Student: The target is a transporter from Vibrionales: MTFPNLKRYVAIVLLALLPFAAYSADESKADHYEGIEIEVNINTASSHELATLLLGVGEKKAQQIVSYREVHGEFKHADDLQQVKGIGQATVDKNRSRIRL

The starting antibody Fv is: VH: EVQLVESGGGLVQPGGSLRLSCAASGFTFSKSSFNWVRQAPGKGLEWVGEIIVDYGHTTTHYAESVKGRFTISRDDSKNSLYLQMNSLKTEDTAVYYCAREVPYGGGKYDPNENEAPWGQGTTVTVSS VL: DIVMTQTPLSLSVTPGQPASISCKSSQSLQRFGGKSYLNWVLQKPGQSPQRLIYEGSNRASGVPDRFSGSGSGTDFTLKISRVEAEDVGVYYCMQDGDPNTFGQGTKLEIK

Folding the sequences together gives this model.
């Protein structure tokens, strides 16, 4: 993992997670984060961040992602998320624009 | 037609620096991932590091023996890959190859886009 | 690091006869889709390396069909159905799952 990539992803993830208190009040306000690109680093994000930001990935699958990378090392490609049981091509495809490594 | 050509090798003293280049042609450079691999005299192949392109973003990884001393970079406008080598040691003496990874996600219509060539290598000698 | 162990380290083969090279990894190289993080690379005398096999069993472009890769998990095999004089060189297995590691190489010579 390179340090410059970690700084970029942490900042983006924090921006994407900041609205949770505001989010609980009104889902339409979350839609007004103009200019914010939703990105999540699958090698460094917490299970909660993964579950929040990856479409079609709940807390159980997110925990399995974290467990997988802790045992087998970092993912090299987004398609390697399919190493995690229950994550298929369709799930990877719908998240391609937001996955970072 | 598909080609990688390394350059920038030479003789350097321990502690010195050297920058290797790898010029690419015949395939889409900006969507390609690459490895640097070295071979010490009379020895086998040793992986040095990689630069991976995935979803329009790049990541790099390095062998422990070079981490912190070597940096891989790319310039898509010049179809070129670079290896910056700092704090060189005598054990870094080797022929250095660049190699294209097999394109991730399957084949392309153009056969050249499925090639995974290696360059001819450039020699780095680290000696007092 | 994943350790890659090749056997034999040296192989002498009569032209036209088959050859087989084994590669074992210290950890599973299993990948989704029935694939493996396993490559075979040939370095002919005086030449740069060339990729023969990727993803465990897929032949690289231009590689003759007498070369085949098989295996899964931790055990992999490269087979040459009929060795030709041009096949001499050193064969390496390489894993690209975490991070990348070469085996020691197997030197193939013509008897």
């Amino acid at each position: 993992m390179t340090f410059p990539n970690l700084k970029r992803y942490v900042a983006i993830v924090l921006l994407a997670l900041l609205p949770f208190a505001a989010y609980s009040a009104d889902e339409s306000k979350a839609d007004h984060y103009e200019g914010i690109e939703i990105e999540v680093n699958i090698n460094t994000a917490s299970s909660h961040e993964l579950a929040t930001l990856l479409l079609g990935v709940g807390e159980k699958k997110a925990q399995q992602i974290v467990s997988y990378r802790e045992v087998h090392g970092e993912f090299k490609h987004a398609d390697d998320l399919q190493q995690v049981k229950g994550i298929g091509q369709a799930t990877v495809d719908k998240n391609r624009s937001r996955i970072r490594l | 037609e598909v080609q990688l050509v390394e350059s920038g090798g030479g003789l350097v003293q321990p502690g010195g620096s050297l920058r290797l280049s790898c010029a690419a042609s015949g395939f889409t450079f900006s969507k390609s991932s690459f490895n640097w691999v070295r071979q010490a005299p009379g020895k086998g192949l040793e992986w040095v590091g990689e630069i991976i392109v995935d979803y329009g973003h790049t990541t790099t990884h390095y062998a422990e023996s070079v981490k912190g001393r070597f940096t891989i970079s790319r310039d898509d406008s010049k179809n070129s890959l670079y290896l910056q080598m700092n704090s060189l040691k005598t054990e870094d003496t080797a022929v250095y190859y660049c190699a294209r990874e097999v394109p991730y996600g399957g084949g392309k219509y153009d056969p050249n886009e499925n090639e995974a060539p290696w360059g001819q290598g450039t020699t780095v000698t680290v000696s007092s | 690091d994943i350790v890659m162990t090749q056997t034999p380290l040296s192989l002498s083969v009569t032209p036209g006869q088959p050859a087989s090279i084994s590669c074992k990894s210290s950890q599973s190289l299993q990948r989704f889709g029935g694939k493996s993080y396993l490559n075979w690379v040939l370095q002919k005398p005086g030449q740069s390396p060339q990729r023969l096999i990727y993803e465990g069993s897929n032949r690289a472009s231009g590689v003759p069909d007498r070369f085949s890769g098989s295996g899964s998990g931790t055990d992999f095999t490269l087979k040459i159905s009929r060795v030709e004089a041009e096949d001499v060189g050193v064969y390496y297995c390489m894993q690209d799952g975490d991070p990348n590691t070469f085996g020691q190489g197997t030197k193939l010579e013509i008897k």

Where do they meet?

Tutor: On a largely helical patch of the target. VH contacts Lys76, His77 and the tail around Leu101, while VL covers Asp80 and Gln83 and also reaches Lys76. Antibody residues carry a VH or VL label, and numbering is sequential along each chain. All structures and effects here are predicted, not measured.

Student: Is VL p.Phe32Ser favourable or unfavourable for binding?

Tutor: Unfavourable, as predicted against the starting parent. In CDR-L1, VL Phe32 lies across Asp79, Asp80, Gln82 and Gln83. Serine is probably too small to cover that surface, and the variant has no reliable pose.

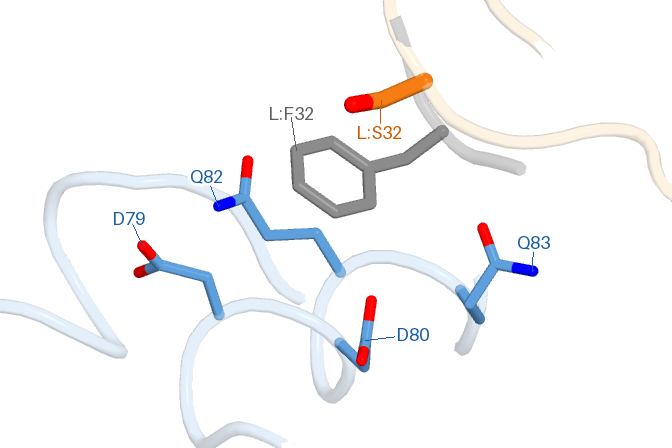
VL p.Phe32Ser on the parent's pose, with the old side chain gray, the new one orange, and target Asp79, Asp80, Gln82 and Gln83 blue. These views use one predicted model apiece and draw its polar contacts as dashes; the discussion ignores those that don't recur across predictions.

Student: If I introduce VH p.Thr59Ser and VL p.Gly97Arg, does binding go down?

Tutor: No, predicted binding rises greatly, and this becomes the parent. In CDR-L3, VL Gly97 only grazes Lys76. Arginine hydrogen-bonds to Tyr68 and His72, rests against His72, and makes a backbone hydrogen bond with Lys76. VH Ser59 nearly loses Leu101, so arginine's reach is the likelier cause, though neither substitution is tested alone.

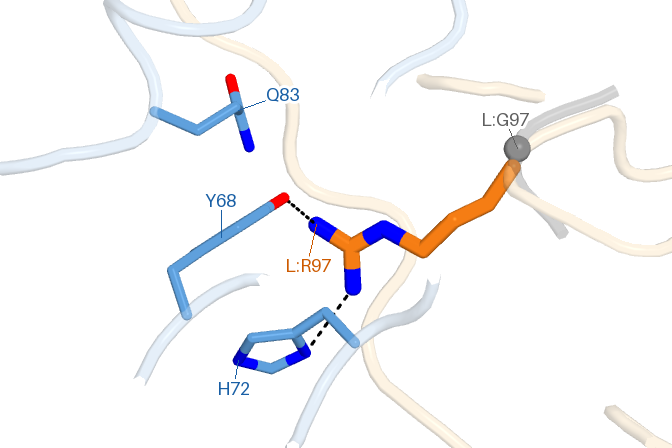
VL p.Gly97Arg with target Tyr68, His72 and Gln83.

Student: What affinity change is expected for VH p.Tyr55Trp with VL p.Tyr37Thr?

Tutor: A predicted decrease. Either ring at VH 55 leans on Arg96. However, VL Tyr37 hydrogen-bonds to Asp80 and packs against Asp80 and Gln83, and the shorter threonine apparently cannot reach them.

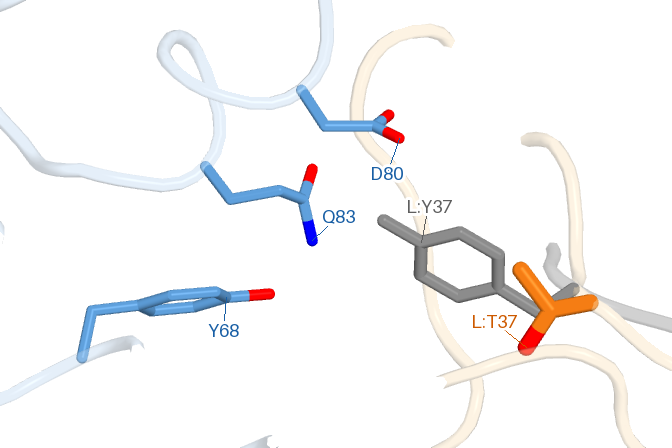
VL p.Tyr37Thr with target Tyr68, Asp80 and Gln83.

Student: How do VH p.Ile52Gln and VH p.Tyr55Trp affect the bound state?

Tutor: The modelled complex is strongly destabilised, with no dependable pose. In the parent's CDR-H2, VH Ile52 sits against Lys76 and VH Tyr55 against Arg96. Polar glutamine may suit lysine's hydrocarbon stem poorly, but tryptophan could share the blame.

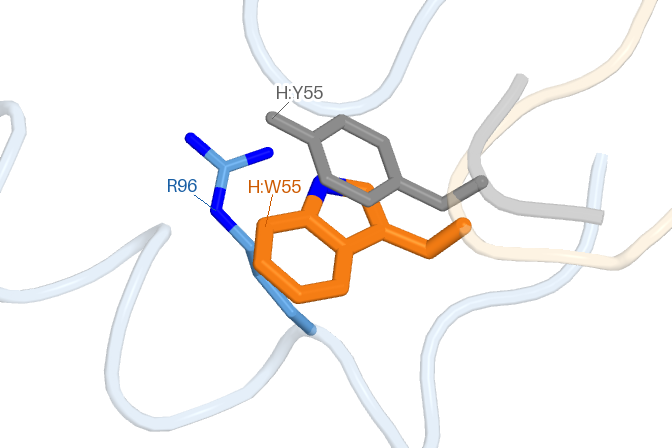
VH p.Tyr55Trp with target Arg96.

Student: What does VH p.Asp54Gly do to binding strength?

Tutor: Predicted strength falls sharply. VH Asp54 hydrogen-bonds to His77 and the Ala78 backbone, and nestles against His77 and Leu101. Glycine removes the side chain and may loosen CDR-H2, which could explain why no convincing pose emerges.

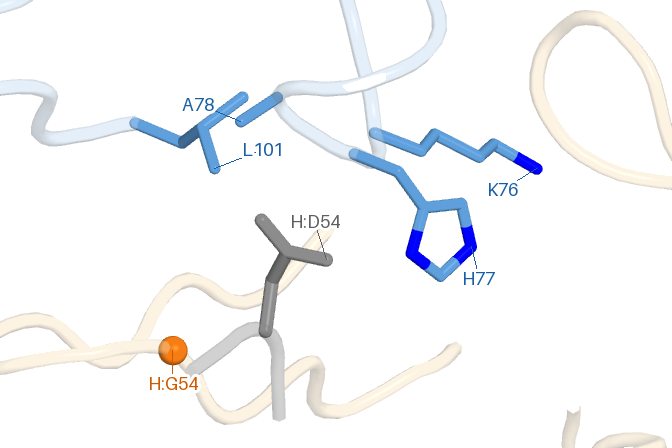
VH p.Asp54Gly on the parent's pose, with target His77, Ala78 and Leu101.

Student: Is VL p.Arg31Lys favourable or unfavourable?

Tutor: It is predicted to be unfavourable. VL Arg31 forms a salt bridge from CDR-L1 to Asp80. Lysine merely brushes Asp80 and Gln83, and VL Phe32 loses Asp80 too. Charge alone seems insufficient without arginine's length and broad tip.

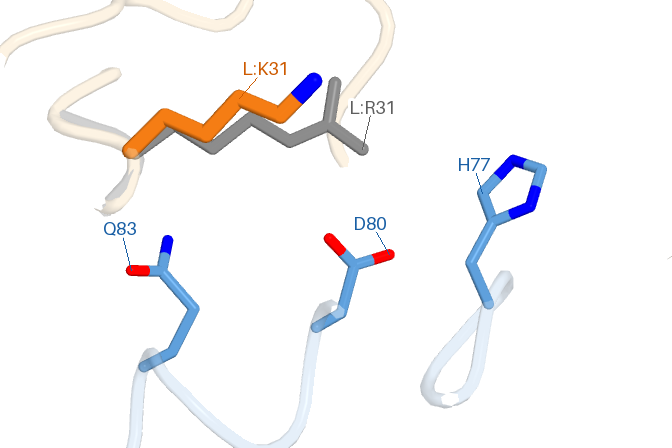
VL p.Arg31Lys with target His77, Asp80 and Gln83.

Student: With VL p.Arg31Ile and VL p.Arg97Ile, does binding go down?

Tutor: Yes, predicted binding drops steeply, and the pose is uncertain. Isoleucine's side chain can supply neither the Asp80 salt bridge nor the hydrogen bonds to Tyr68 and His72, so both losses may matter.

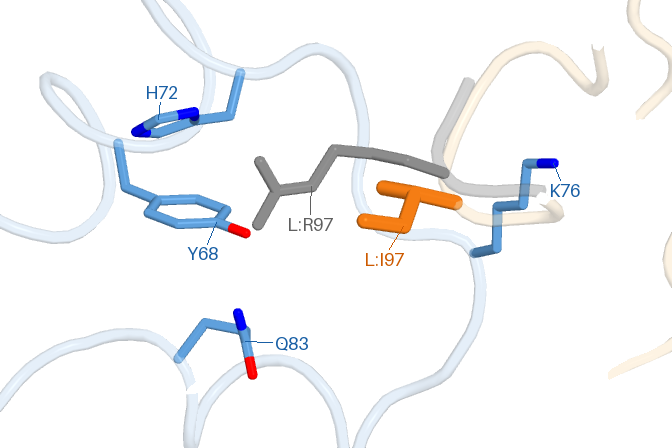
VL p.Arg97Ile on the parent's pose, with target Tyr68, His72 and Lys76.

Student: What is the expected affinity change for VL p.Arg31Asn?

Tutor: A computed decrease. Short, neutral asparagine gives up the Asp80 bridge and only skims Gln83. VH Tyr104 gains a hydrogen bond to Asp80, apparently without compensating, and contacts around Lys76 rearrange.

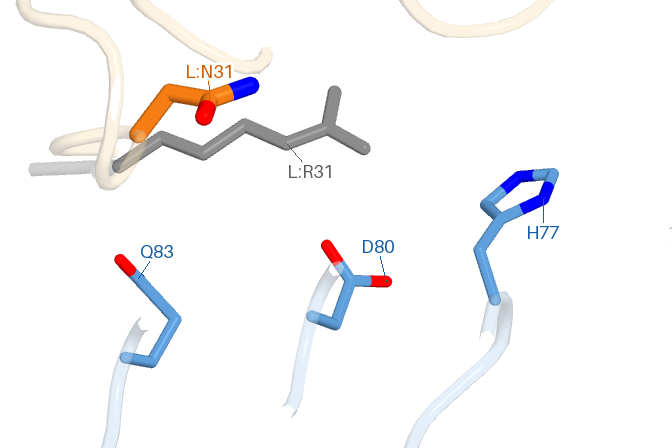
VL p.Arg31Asn with target His77, Asp80 and Gln83.

Student: How would you characterise the bound state with VH p.Ser59Thr and VH p.Tyr104Phe?

Tutor: It is predicted to be stabilised, and both substitutions carry forward. Threonine's methyl group plausibly restores the packing against Leu101. In CDR-H3, VH Tyr104 touches His77, whereas phenylalanine has no consistent contact here, and VH Asp54 loses its His77 hydrogen bond. The contacts point to threonine, but the effects are not separated.

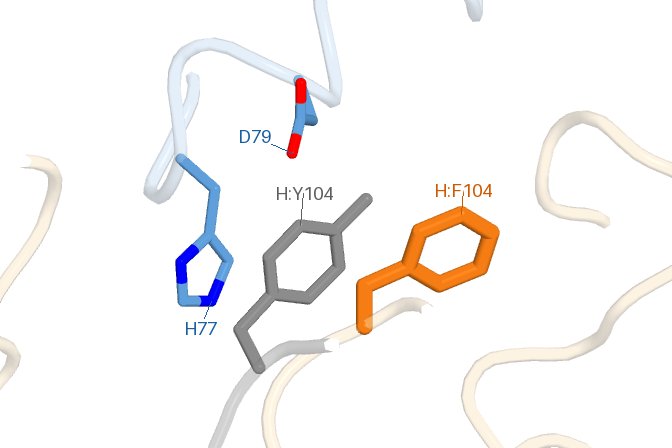
VH p.Tyr104Phe with target His77 and Asp79.

Student: Identify the impact of VH p.Glu50Tyr on binding strength.

Tutor: Predicted strength is about the same, so the parent stays. Tyrosine keeps this CDR-H2 position against Lys76 but forfeits glutamate's salt bridge, and the VL Arg31 bridge also goes. New contacts, including a hydrogen bond from VH Glu101 to His77, may compensate.

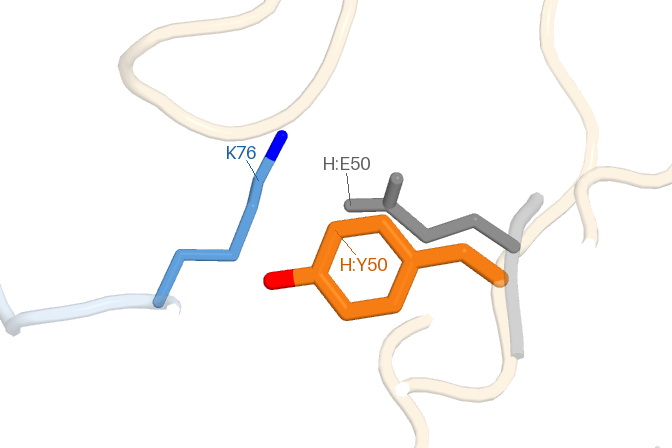
VH p.Glu50Tyr with target Lys76.

Student: Is VH p.His57Leu with VL p.Asn100His favourable or unfavourable?

Tutor: Strongly unfavourable in the prediction. VH 57 still packs against Arg100, and VL 100 still hydrogen-bonds to Lys76. VL Asp96 loses its backbone hydrogen bond with Lys76, but the contacts hardly explain so large a drop.

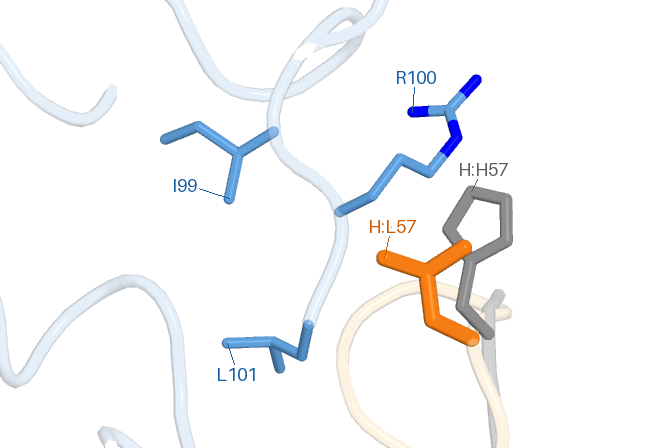
VH p.His57Leu with target Ile99, Arg100 and Leu101.

Student: If I introduce VH p.Glu50Leu and VH p.Thr59Gln, does binding go down?

Tutor: Yes, modelled binding falls greatly. The new residues still touch Lys76 and Leu101 respectively, but the Lys76 salt bridge disappears and the pose shifts. Since tyrosine at VH 50 is tolerated without that bridge, leucine's shape or the longer glutamine may be responsible.

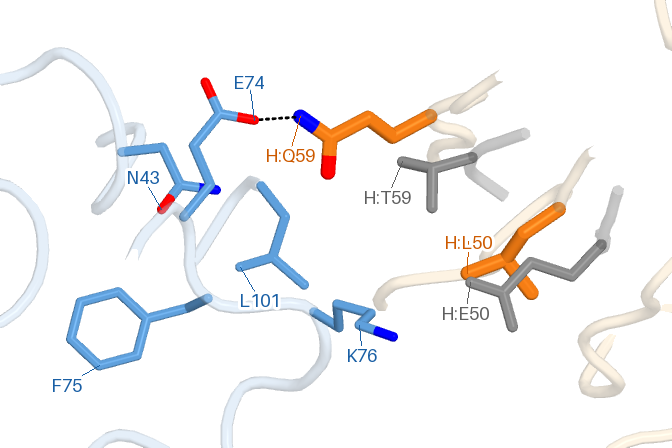
VH p.Glu50Leu and VH p.Thr59Gln with target Glu74, Lys76 and Leu101.

Student: What affinity change is expected for VL p.Arg31Asn with VL p.Asp96Gln?

Tutor: A large predicted decrease, with no trustworthy pose. Asparagine already costs the Asp80 bridge on its own. Replacing VL Asp96 may also disturb CDR-L3 and its backbone hydrogen bond with Lys76.

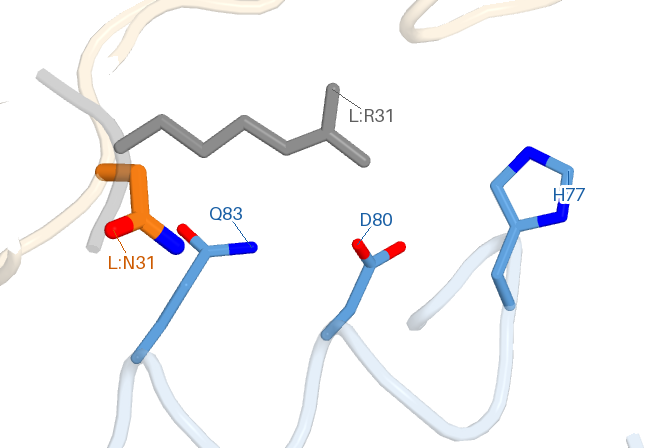
VL p.Arg31Asn with target His77, Asp80 and Gln83.

Student: How does VL p.Asp98Val affect the bound state?

Tutor: The modelled complex is stabilised, making this the parent. VL Asp98 in CDR-L3 has no lasting target contact, while valine settles against Lys76, plausibly along its hydrocarbon stem. VH Asp54 regains its His77 hydrogen bond, and framework VH His61 gains one to Glu74.

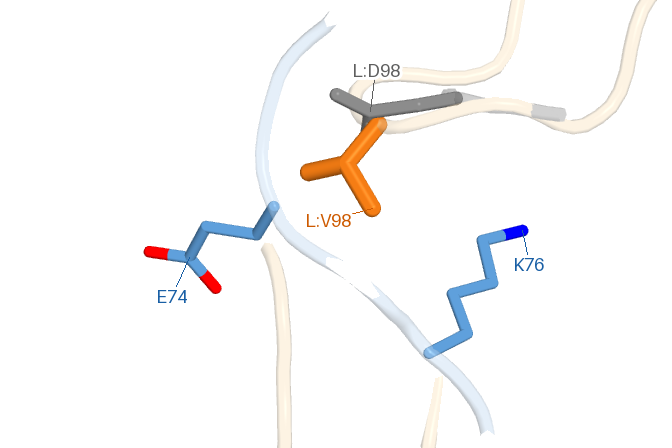
VL p.Asp98Val with target Glu74 and Lys76.

Student: What do VL p.Gln27Leu and VL p.Phe32Met do to binding strength?

Tutor: Predicted strength decreases. Either residue at VL 27 scarcely reaches Val71. Methionine at VL 32 keeps Gln82 and Gln83 but loses Asp79 and Asp80, suggesting that a broad ring covers this helix better.

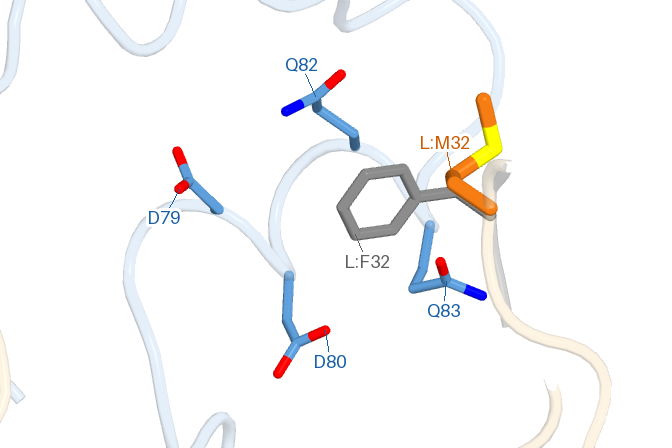
VL p.Phe32Met with target Asp79, Asp80, Gln82 and Gln83.

Student: Is VL p.Arg31His with VL p.Asp96Tyr favourable or unfavourable?

Tutor: The prediction is unfavourable. VL Tyr96 preserves the backbone hydrogen bond with Lys76, but VL His31 trades the Asp80 bridge for a glancing contact with Gln83, probably the greater cost. A new salt bridge from VH Glu101 to Lys76 does not rescue the variant.

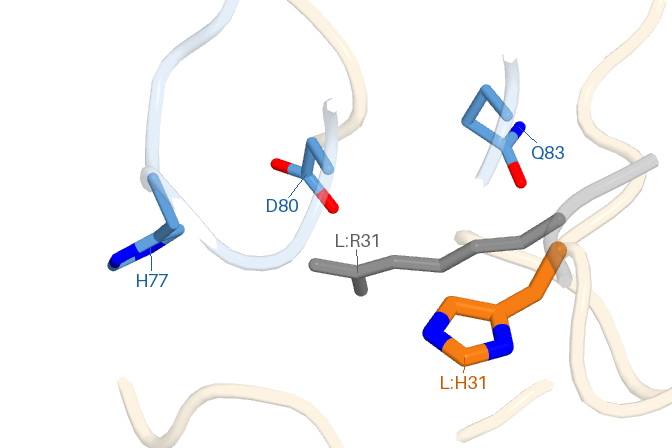
VL p.Arg31His with target His77, Asp80 and Gln83.

Student: Which design ranks best overall?

Tutor: The one carrying VH p.Tyr104Phe, VL p.Gly97Arg and VL p.Asp98Val, with VH Thr59 restored: VH: EVQLVESGGGLVQPGGSLRLSCAASGFTFSKSSFNWVRQAPGKGLEWVGEIIVDYGHTTTHYAESVKGRFTISRDDSKNSLYLQMNSLKTEDTAVYYCAREVPFGGGKYDPNENEAPWGQGTTVTVSS VL: DIVMTQTPLSLSVTPGQPASISCKSSQSLQRFGGKSYLNWVLQKPGQSPQRLIYEGSNRASGVPDRFSGSGSGTDFTLKISRVEAEDVGVYYCMQDRVPNTFGQGTKLEIK

It ranks far above the start, with a confidently predicted interface in which VH Phe104 rests against His77 and Asp79.

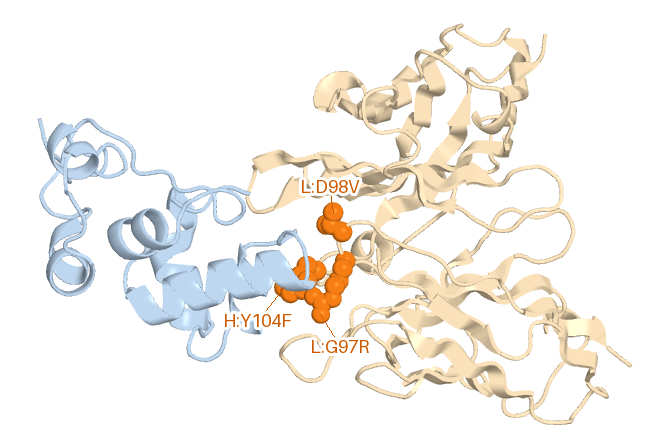
The final complex, with the target pale blue, the binder pale orange, and side chains that differ from the start as orange spheres.

Student: So what does this target want from a binder?

Tutor: Around Asp80 and Gln83, the predictions favour arginine at VL 31, phenylalanine at VL 32 and tyrosine at VL 37. They favour arginine at VL 97 to reach Tyr68 and His72, aspartate at VH 54 for His77 and Ala78, and probably threonine at VH 59 against Leu101. Lys76 appears to suit nonpolar packing from VL Val98 and VH Ile52, with either glutamate or tyrosine at VH 50. They argue against shrinking the VL rings, removing the VH Asp54 side chain, or replacing VL Arg31, even with lysine.